Engineer: How does a small helical protein grip a surface that mixes greasy and aromatic patches with charges and hydroxyl groups? The target is an LXG domain-containing protein from Liquorilactobacillus, and we start from an 84-residue minibinder.

Target sequence: MEVMNMEKQIFIDKKVVTAEYLQQKASEIVSLQQELKVAVSYLSVINYLAMKKDDFATSYFIASGSLSNLNDSLENLEKSLGQISSDICPDM

Starting binder: MKTLKELIEEADELLEEVTDLIVEILQAFPDGGVSRDEFKEAMEEFDDNMGTALEARELVANGEKEEAIELLEEFIEELREQLA

The two are predicted to dock like this:
């Protein structure tokens, strides 16, 4: 058991929260923001093509599985954010 | 040799750049000189990049660090080729 300065320390699940741990969690959030930017870009393309009403592009999105990829990205983003939230603030 | 964290950061930066270029191409279809074949190629690249990024994330989340490093190194090379 390490001797800690309790006035400057925060605990999660009886473990000391370090600057390195916070940096790791912040890095995970930044990476999720990048994934969200890609998903938003995907939606921008869909919205543009809907405005153009092009049958070829519309059929491509349906047949290619591109919308399934977008849905999977958003589901993984939701799960990852939930995990970060639980890591930082477990139910107590 | 780059760390997993450094590889993720580099891939994120390159992915953003590549995504911006692909979106520009896709938003030039059909009136801006982008053919159906060029649209398909750009969409395939977009879909492949998203799928690879998700796979890398899953490997990291599962603690498969060495596999994630290998995939990210490959991905970075592919993204640089798409920019070239």
């Amino acid at each position: 058991m390490e001797v800690m300065n309790m006035e400057k320390q925060i605990f999660i699940d009886k473990k000391v929260v370090t600057a390195e741990y916070l940096q790791q969690k912040a890095s995970e959030i930044v990476s999720l923001q990048q994934e969200l930017k890609v998903a938003v870009s995907y939606l921008s393309v869909i919205n543009y093509l809907a405005m153009k009403k092009d049958d070829f592009a519309t059929s491509y999105f349906i047949a290619s599985g591109s919308l399934s990829n977008l849905n999977d990205s958003l589901e993984n983003l939701e799960k990852s954010l939930g995990q970060i939230s639980s890591d930082i603030c477990p139910d107590m | 040799m780059k760390t997993l964290k450094e590889l993720i950061e580099e891939a994120d930066e390159l992915l953003e750049e590549v995504t911006d270029l692909i979106v520009e191409i896709l938003q030039a279809f059909p009136d801006g000189g982008v053919s159906r074949d060029e649209f398909k190629e750009a969409m395939e690249e977009f879909d492949d990049n998203m799928g690879t990024a998700l796979e890398a994330r899953e490997l990291v989340a599962n603690g498969e660090k060495e596999e994630a490093i290998e995939l990210l190194e490959e991905f970075i090379e592919e993204l640089r080729e798409q920019l070239a």

Analyst: It has to cover the greasy patches while giving nearby polar groups partners. Every structure and outcome here, however plausible, is computed rather than measured.

Engineer: Each candidate mutates the best binder so far, the parent. Is tyrosine in place of Arg57, on helix 2, a predicted gain, loss or neutral?

Analyst: A large loss. Arg57 forms a salt bridge with the target's Glu35, hydrogen-bonds to its Ser31 and lies against its Leu32. The candidate has no reliable pose, but tyrosine plausibly lacks the charge and flexible reach this spot favors.

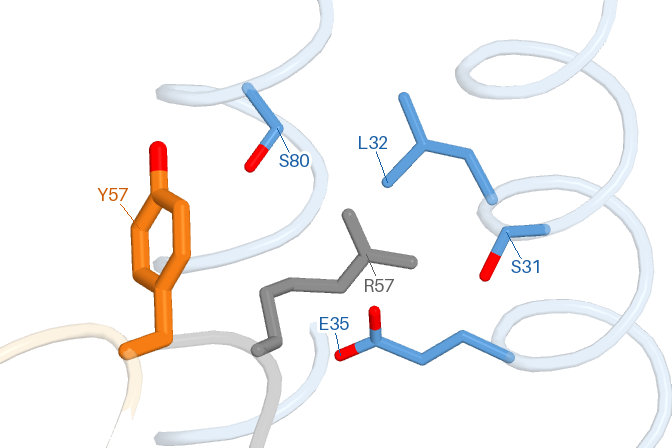
Tyrosine in place of Arg57, overlaid on the parent's pose near target Ser31, Leu32 and Glu35, with the old side chain gray, the new orange and target residues blue. Throughout, dashed lines are the polar contacts of just the one model drawn; the text follows the consensus of the predictions, so the two can differ.

Engineer: Are phenylalanine in place of Lys40 and asparagine in place of Glu58 bad news for binding?

Analyst: Yes, predicted binding suffers badly. On helix 2, Lys40 rests against the target's Phe56 and Tyr60, while Glu58 only grazes its Asn76. A ring might seem suited to those aromatics, but no dependable pose emerges, and neither mutation can be blamed alone.

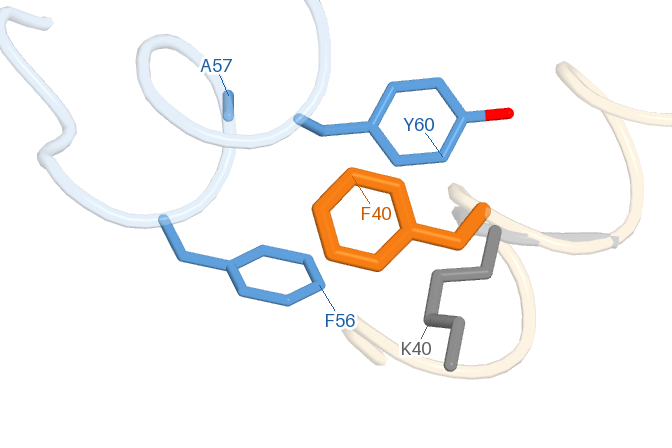
Phenylalanine in place of Lys40, overlaid on the parent's pose beside target Phe56, Ala57 and Tyr60.

Engineer: With tryptophan in place of Met50, does the candidate retain less affinity?

Analyst: It is predicted to retain less. Met50, midway along helix 2, fits against the target's Tyr42, Asn69 and Ser73. The candidate's placement is uncertain; a rigid double ring may not fit where a flexible chain does.

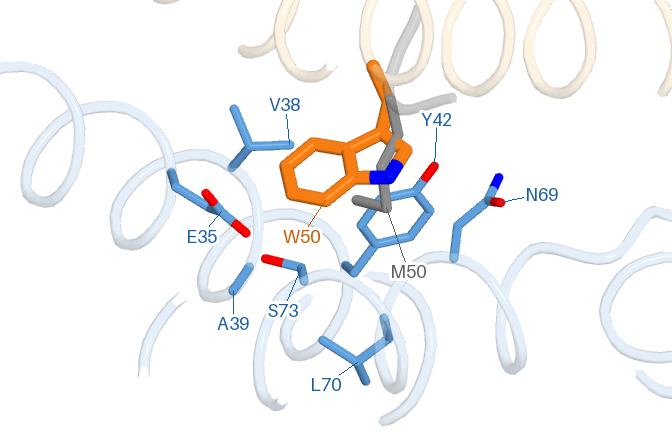
Tryptophan in place of Met50, near target Tyr42, Asn69 and Ser73.

Engineer: Is binding preserved with phenylalanine in place of Leu15 and glutamate in place of Asp47?

Analyst: No, it is reduced in the prediction. Leu15 on helix 1 touches the target's Val38, and Asp47 on helix 2 hydrogen-bonds to its Tyr42 and Ser66. Both replacements are larger and could disturb a close fit, though there is no trustworthy pose to show it.

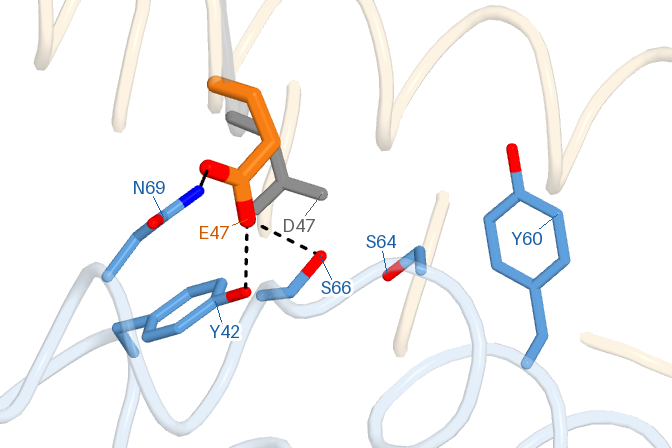
Glutamate in place of Asp47, near target Tyr42, Ser66 and Asn69.

Engineer: Which way does binding move with phenylalanine in place of Leu54 and glutamate in place of Arg57?

Analyst: Downward, as modelled. Leu54 on helix 2 sits against the target's Asp72, Ser73 and Asn76, a polar setting for phenylalanine. Glu57 would face the like charge of the target's Glu35. Either could hurt, and the new arrangement is unresolved.

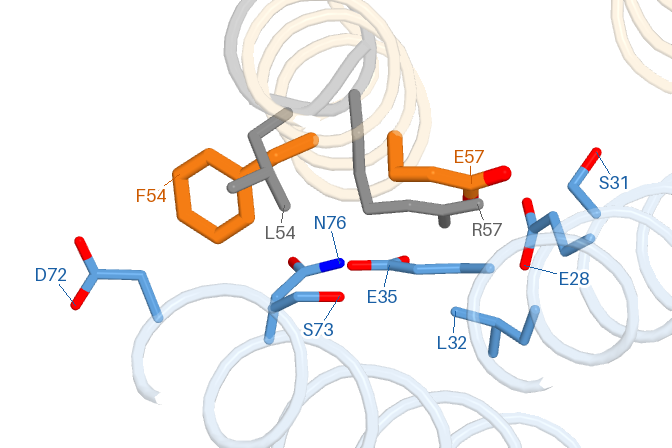
Phenylalanine in place of Leu54 and glutamate in place of Arg57, near target Glu35, Asp72, Ser73 and Asn76.

Engineer: Would methionine in place of Gln27 and glutamine in place of Leu54 bind better or worse?

Analyst: Better, by prediction. On helix 1, Met27 keeps glutamine's contact and backbone hydrogen bond with the target's Tyr48, and also reaches its Ser44 and Val45. Gln54 touches only the target's Asn76, fewer neighbors than leucine had. Each arguably matches its surroundings better, one mostly greasy and one polar, but the credit can't be divided. This candidate becomes the parent.

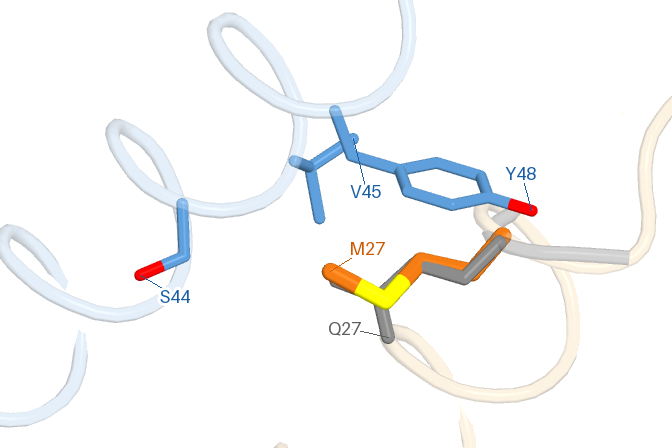
Methionine in place of Gln27, beside target Ser44, Val45 and Tyr48.

Engineer: Gain, loss or neutral for aspartate in place of Glu44 and arginine in place of Ala61?

Analyst: Neutral, as computed. On helix 2, either acid at 44 just brushes the target's Tyr60. Ala61 hardly meets the target, whereas Arg61 hydrogen-bonds to its Gln83 and pairs with its Asp87. Repulsion from the target's nearby Lys25 may offset that. The parent stays.

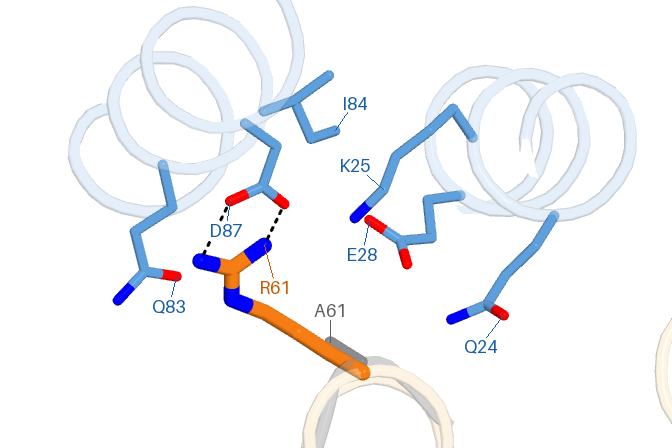
Arginine in place of Ala61, among target Lys25, Gln83 and Asp87.

Engineer: Do tyrosine in place of Phe29 and glycine in place of Phe39 spell trouble?

Analyst: Yes, a steep predicted drop, with no settled pose. Phe29, ending helix 1, lies against the target's Asp54, Phe56 and Ala57. Phe39 on helix 2 meets its Leu49, Ala57 and Tyr60. Glycine removes a whole side chain and tends to loosen helices, making it a suspect, though it isn't tested alone.

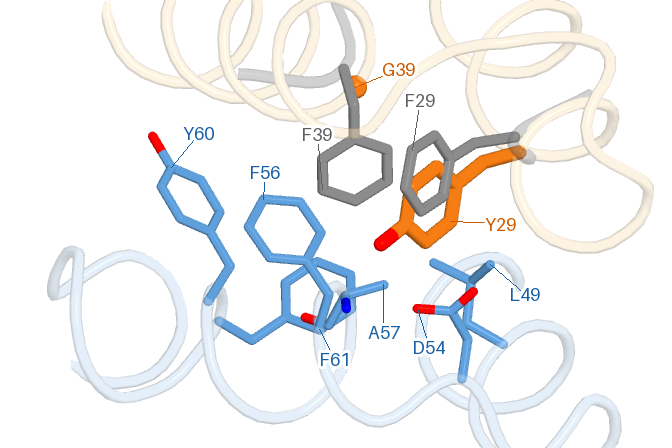
Tyrosine in place of Phe29 and glycine in place of Phe39, overlaid on the parent's pose near target Leu49, Phe56, Ala57 and Tyr60.

Engineer: Is affinity lower with phenylalanine in place of Lys5 and tyrosine in place of Phe29?

Analyst: No, it is expected to be higher. Lys5, early in helix 1, has no lasting contact, while Phe5 settles against the target's Gln24 and Ser27. Tyr29 keeps phenylalanine's contacts, including a backbone hydrogen bond to the target's Lys52. Elsewhere, the binder's Gln54 gains hydrogen bonds to the target's Glu35 and Ser73. The wider footprint may help, though neither mutation is isolated. Both are carried forward.

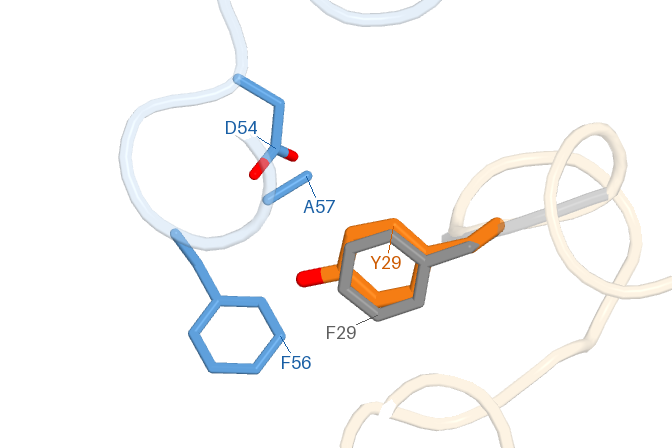
Tyrosine in place of Phe29, beside target Asp54, Phe56 and Ala57.

Engineer: Does binding hold up with asparagine in place of Arg57 and leucine in place of Glu58?

Analyst: No, predicted binding falls sharply. In this parent, Arg57 pairs with the target's Glu35 and hydrogen-bonds to its Asn76 and Ser80. The shorter, neutral Asn57 still hydrogen-bonds to Glu35 but loses the salt bridge and those other bonds. Leu58 gives up glutamate's hydrogen bond to Asn76. Together they appear to unravel a polar network.

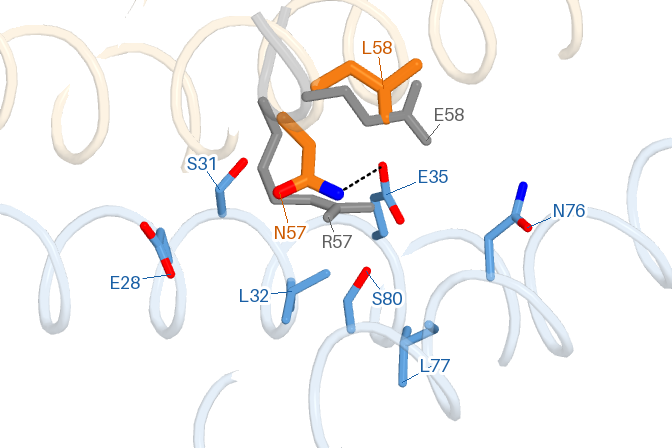
Asparagine in place of Arg57 and leucine in place of Glu58, near target Glu35, Asn76 and Ser80.

Engineer: Where does binding go with glutamine in place of Glu16 and arginine in place of Leu26?

Analyst: Far down, in the prediction. On helix 1, Gln16 trades a salt bridge with the target's Lys37 for a hydrogen bond to its Gln34. Arg26 touches the target's Val45 as leucine does, but brings charge to a greasy patch, and the binder's Met27 loses contact with that valine. Either mutation could be costly.

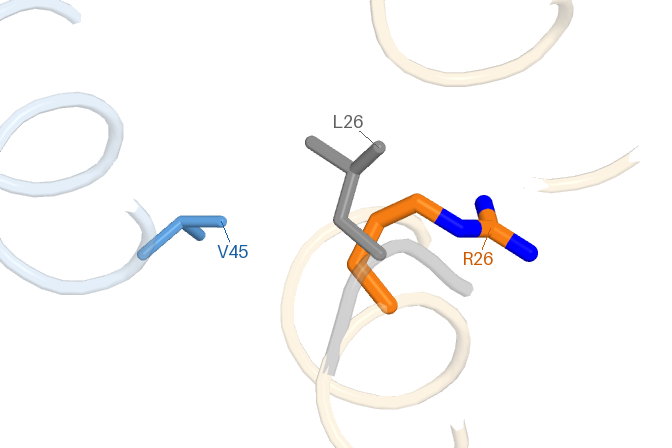
Arginine in place of Leu26, beside target Val45.

Engineer: Better or worse with tyrosine in place of Ile8 and tryptophan in place of Gln54?

Analyst: Worse than the parent, as modelled. Tyr8 on helix 1 presses against the target's Ser27 and Ser31, which isoleucine only skims. Trp54 rests on the target's Asp72 and Asn76 but forfeits glutamine's hydrogen bonds to Glu35, Ser73 and Asn76. The extra packing seemingly cannot repay the lost bonds.

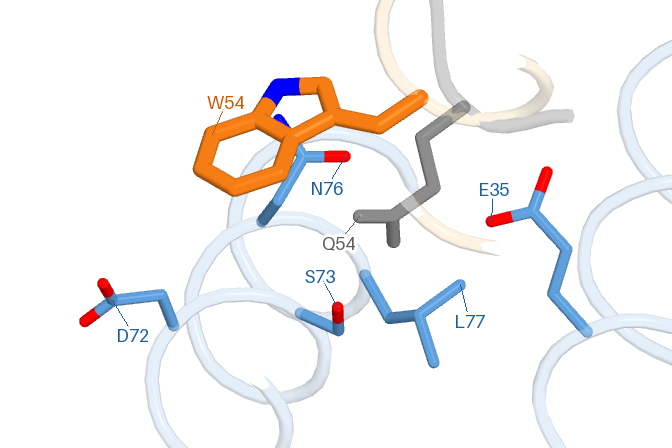
Tryptophan in place of Gln54, near target Glu35, Asp72, Ser73 and Asn76.

Engineer: How would you label glutamate in place of Asp12 with lysine in place of Glu16?

Analyst: A large predicted loss. Asp12 on helix 1 hydrogen-bonds to the target's Ser31; the longer Glu12 lies against its Gln34 instead. Lys16 scarcely reaches the target's Lys37, and replaces an attracting charge with a matching one. Both lost links probably matter.

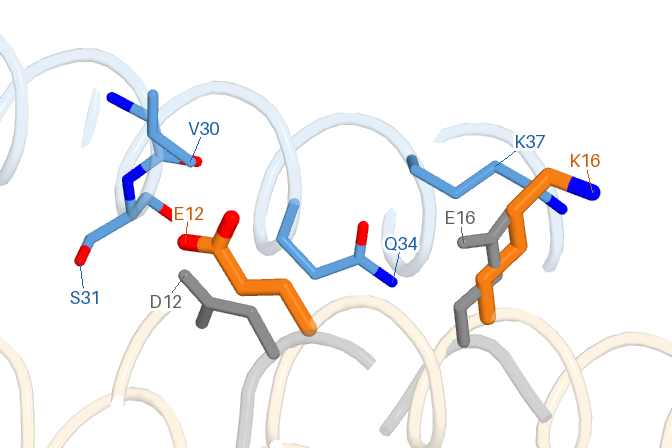
Glutamate in place of Asp12 and lysine in place of Glu16, near target Ser31, Gln34 and Lys37.

Engineer: Are histidine in place of Arg36 and tyrosine in place of Phe39 bad news?

Analyst: Yes, computed binding suffers greatly. His36 on helix 2 touches the target's Phe56 just as arginine does. Tyr39 keeps phenylalanine's neighbors and adds a hydrogen bond to the backbone of the target's Ala57. The binder's Tyr29 loses touch with the target's Asp54, but the contacts don't explain so large a drop.

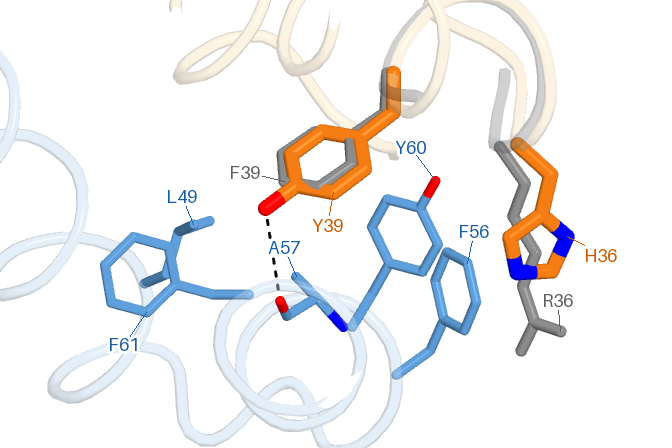
Histidine in place of Arg36 and tyrosine in place of Phe39, near target Leu49, Phe56, Ala57 and Tyr60.

Engineer: Does arginine in place of Tyr29, with aspartate in place of Phe46, leave less affinity?

Analyst: Much less is predicted, and the candidate can't be placed reliably. Tyr29 covers the target's Phe56 and Ala57, while Phe46 on helix 2 covers its Val38, Ser41 and Tyr42. Both rings give way to charges, which are likely costly to bury against these largely nonpolar surfaces.

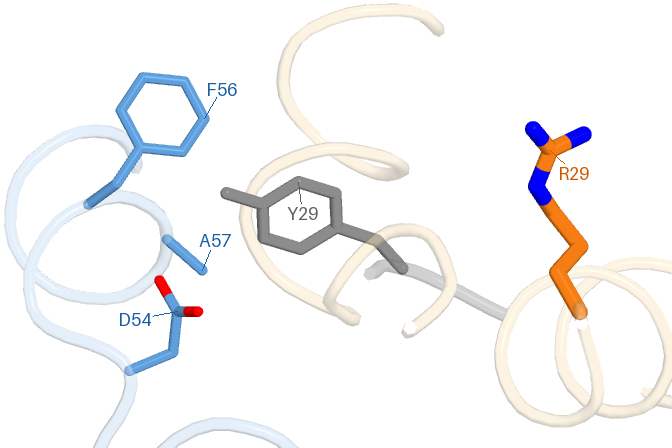
Arginine in place of Tyr29, overlaid on the parent's pose near target Asp54, Phe56 and Ala57.

Engineer: Is binding preserved with isoleucine in place of Phe39?

Analyst: Preserved and greatly improved, by prediction. Phe39 lies against the target's Leu49, Ala57 and Tyr60, yet Ile39 only brushes its Phe56 and Ala57. Farther off, the binder's Asp12 and Glu16 gain hydrogen bonds to the target's Gln34, while Asp31 loses its salt bridge to target Lys52 and Asp47 its bond to target Tyr42. A smaller hydrophobic side chain may let the helices seat differently, though the local contacts don't explain the gain. This mutation is kept.

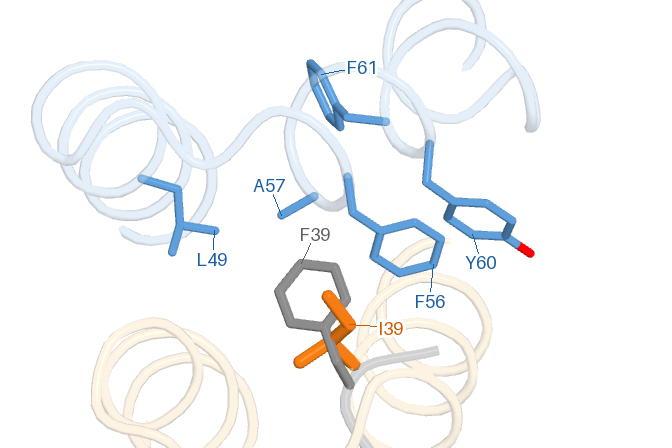
Isoleucine in place of Phe39, near target Leu49, Phe56, Ala57 and Tyr60.

Engineer: Which design is best overall?

Analyst: That last candidate, carrying Phe5, Met27, Tyr29, Ile39 and Gln54. It is predicted to bind far better than the start, with a confidently modelled interface.

Final binder: MKTLFELIEEADELLEEVTDLIVEILMAYPDGGVSRDEIKEAMEEFDDNMGTAQEARELVANGEKEEAIELLEEFIEELREQLA

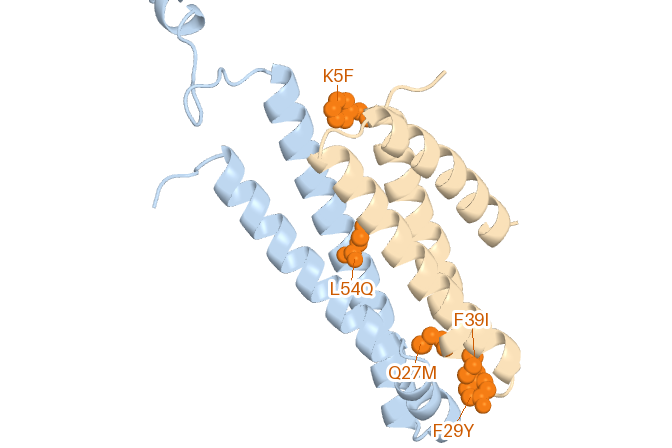
The whole final complex, with the target pale blue, the binder pale orange and side chains that differ from the start as orange spheres.

Engineer: So what does this target want from a binder?

Analyst: The predictions favor a hydrophobic center with polar flanks. The binder's Leu15, Val23, Leu26, Met27, Met43 and Phe46 cover the target's Val38, Tyr42, Val45 and Tyr48. They also favor a ring at binder position 29 against target Phe56, flexible methionine at 50, isoleucine over phenylalanine at 39, and possibly a ring at 5.

On the flanks, they favor the binder's Arg57 and Gln54 facing target Glu35, and its Asp12, Glu16 and Asp47 facing target Ser31, Lys37 and Ser66 respectively. They disfavor replacing Arg57, reversing charges in salt bridges, adding charge to the greasy center, glycine at 39, and bulky rings at 50 or 54. Many of these preferences rest on paired mutations and remain tentative.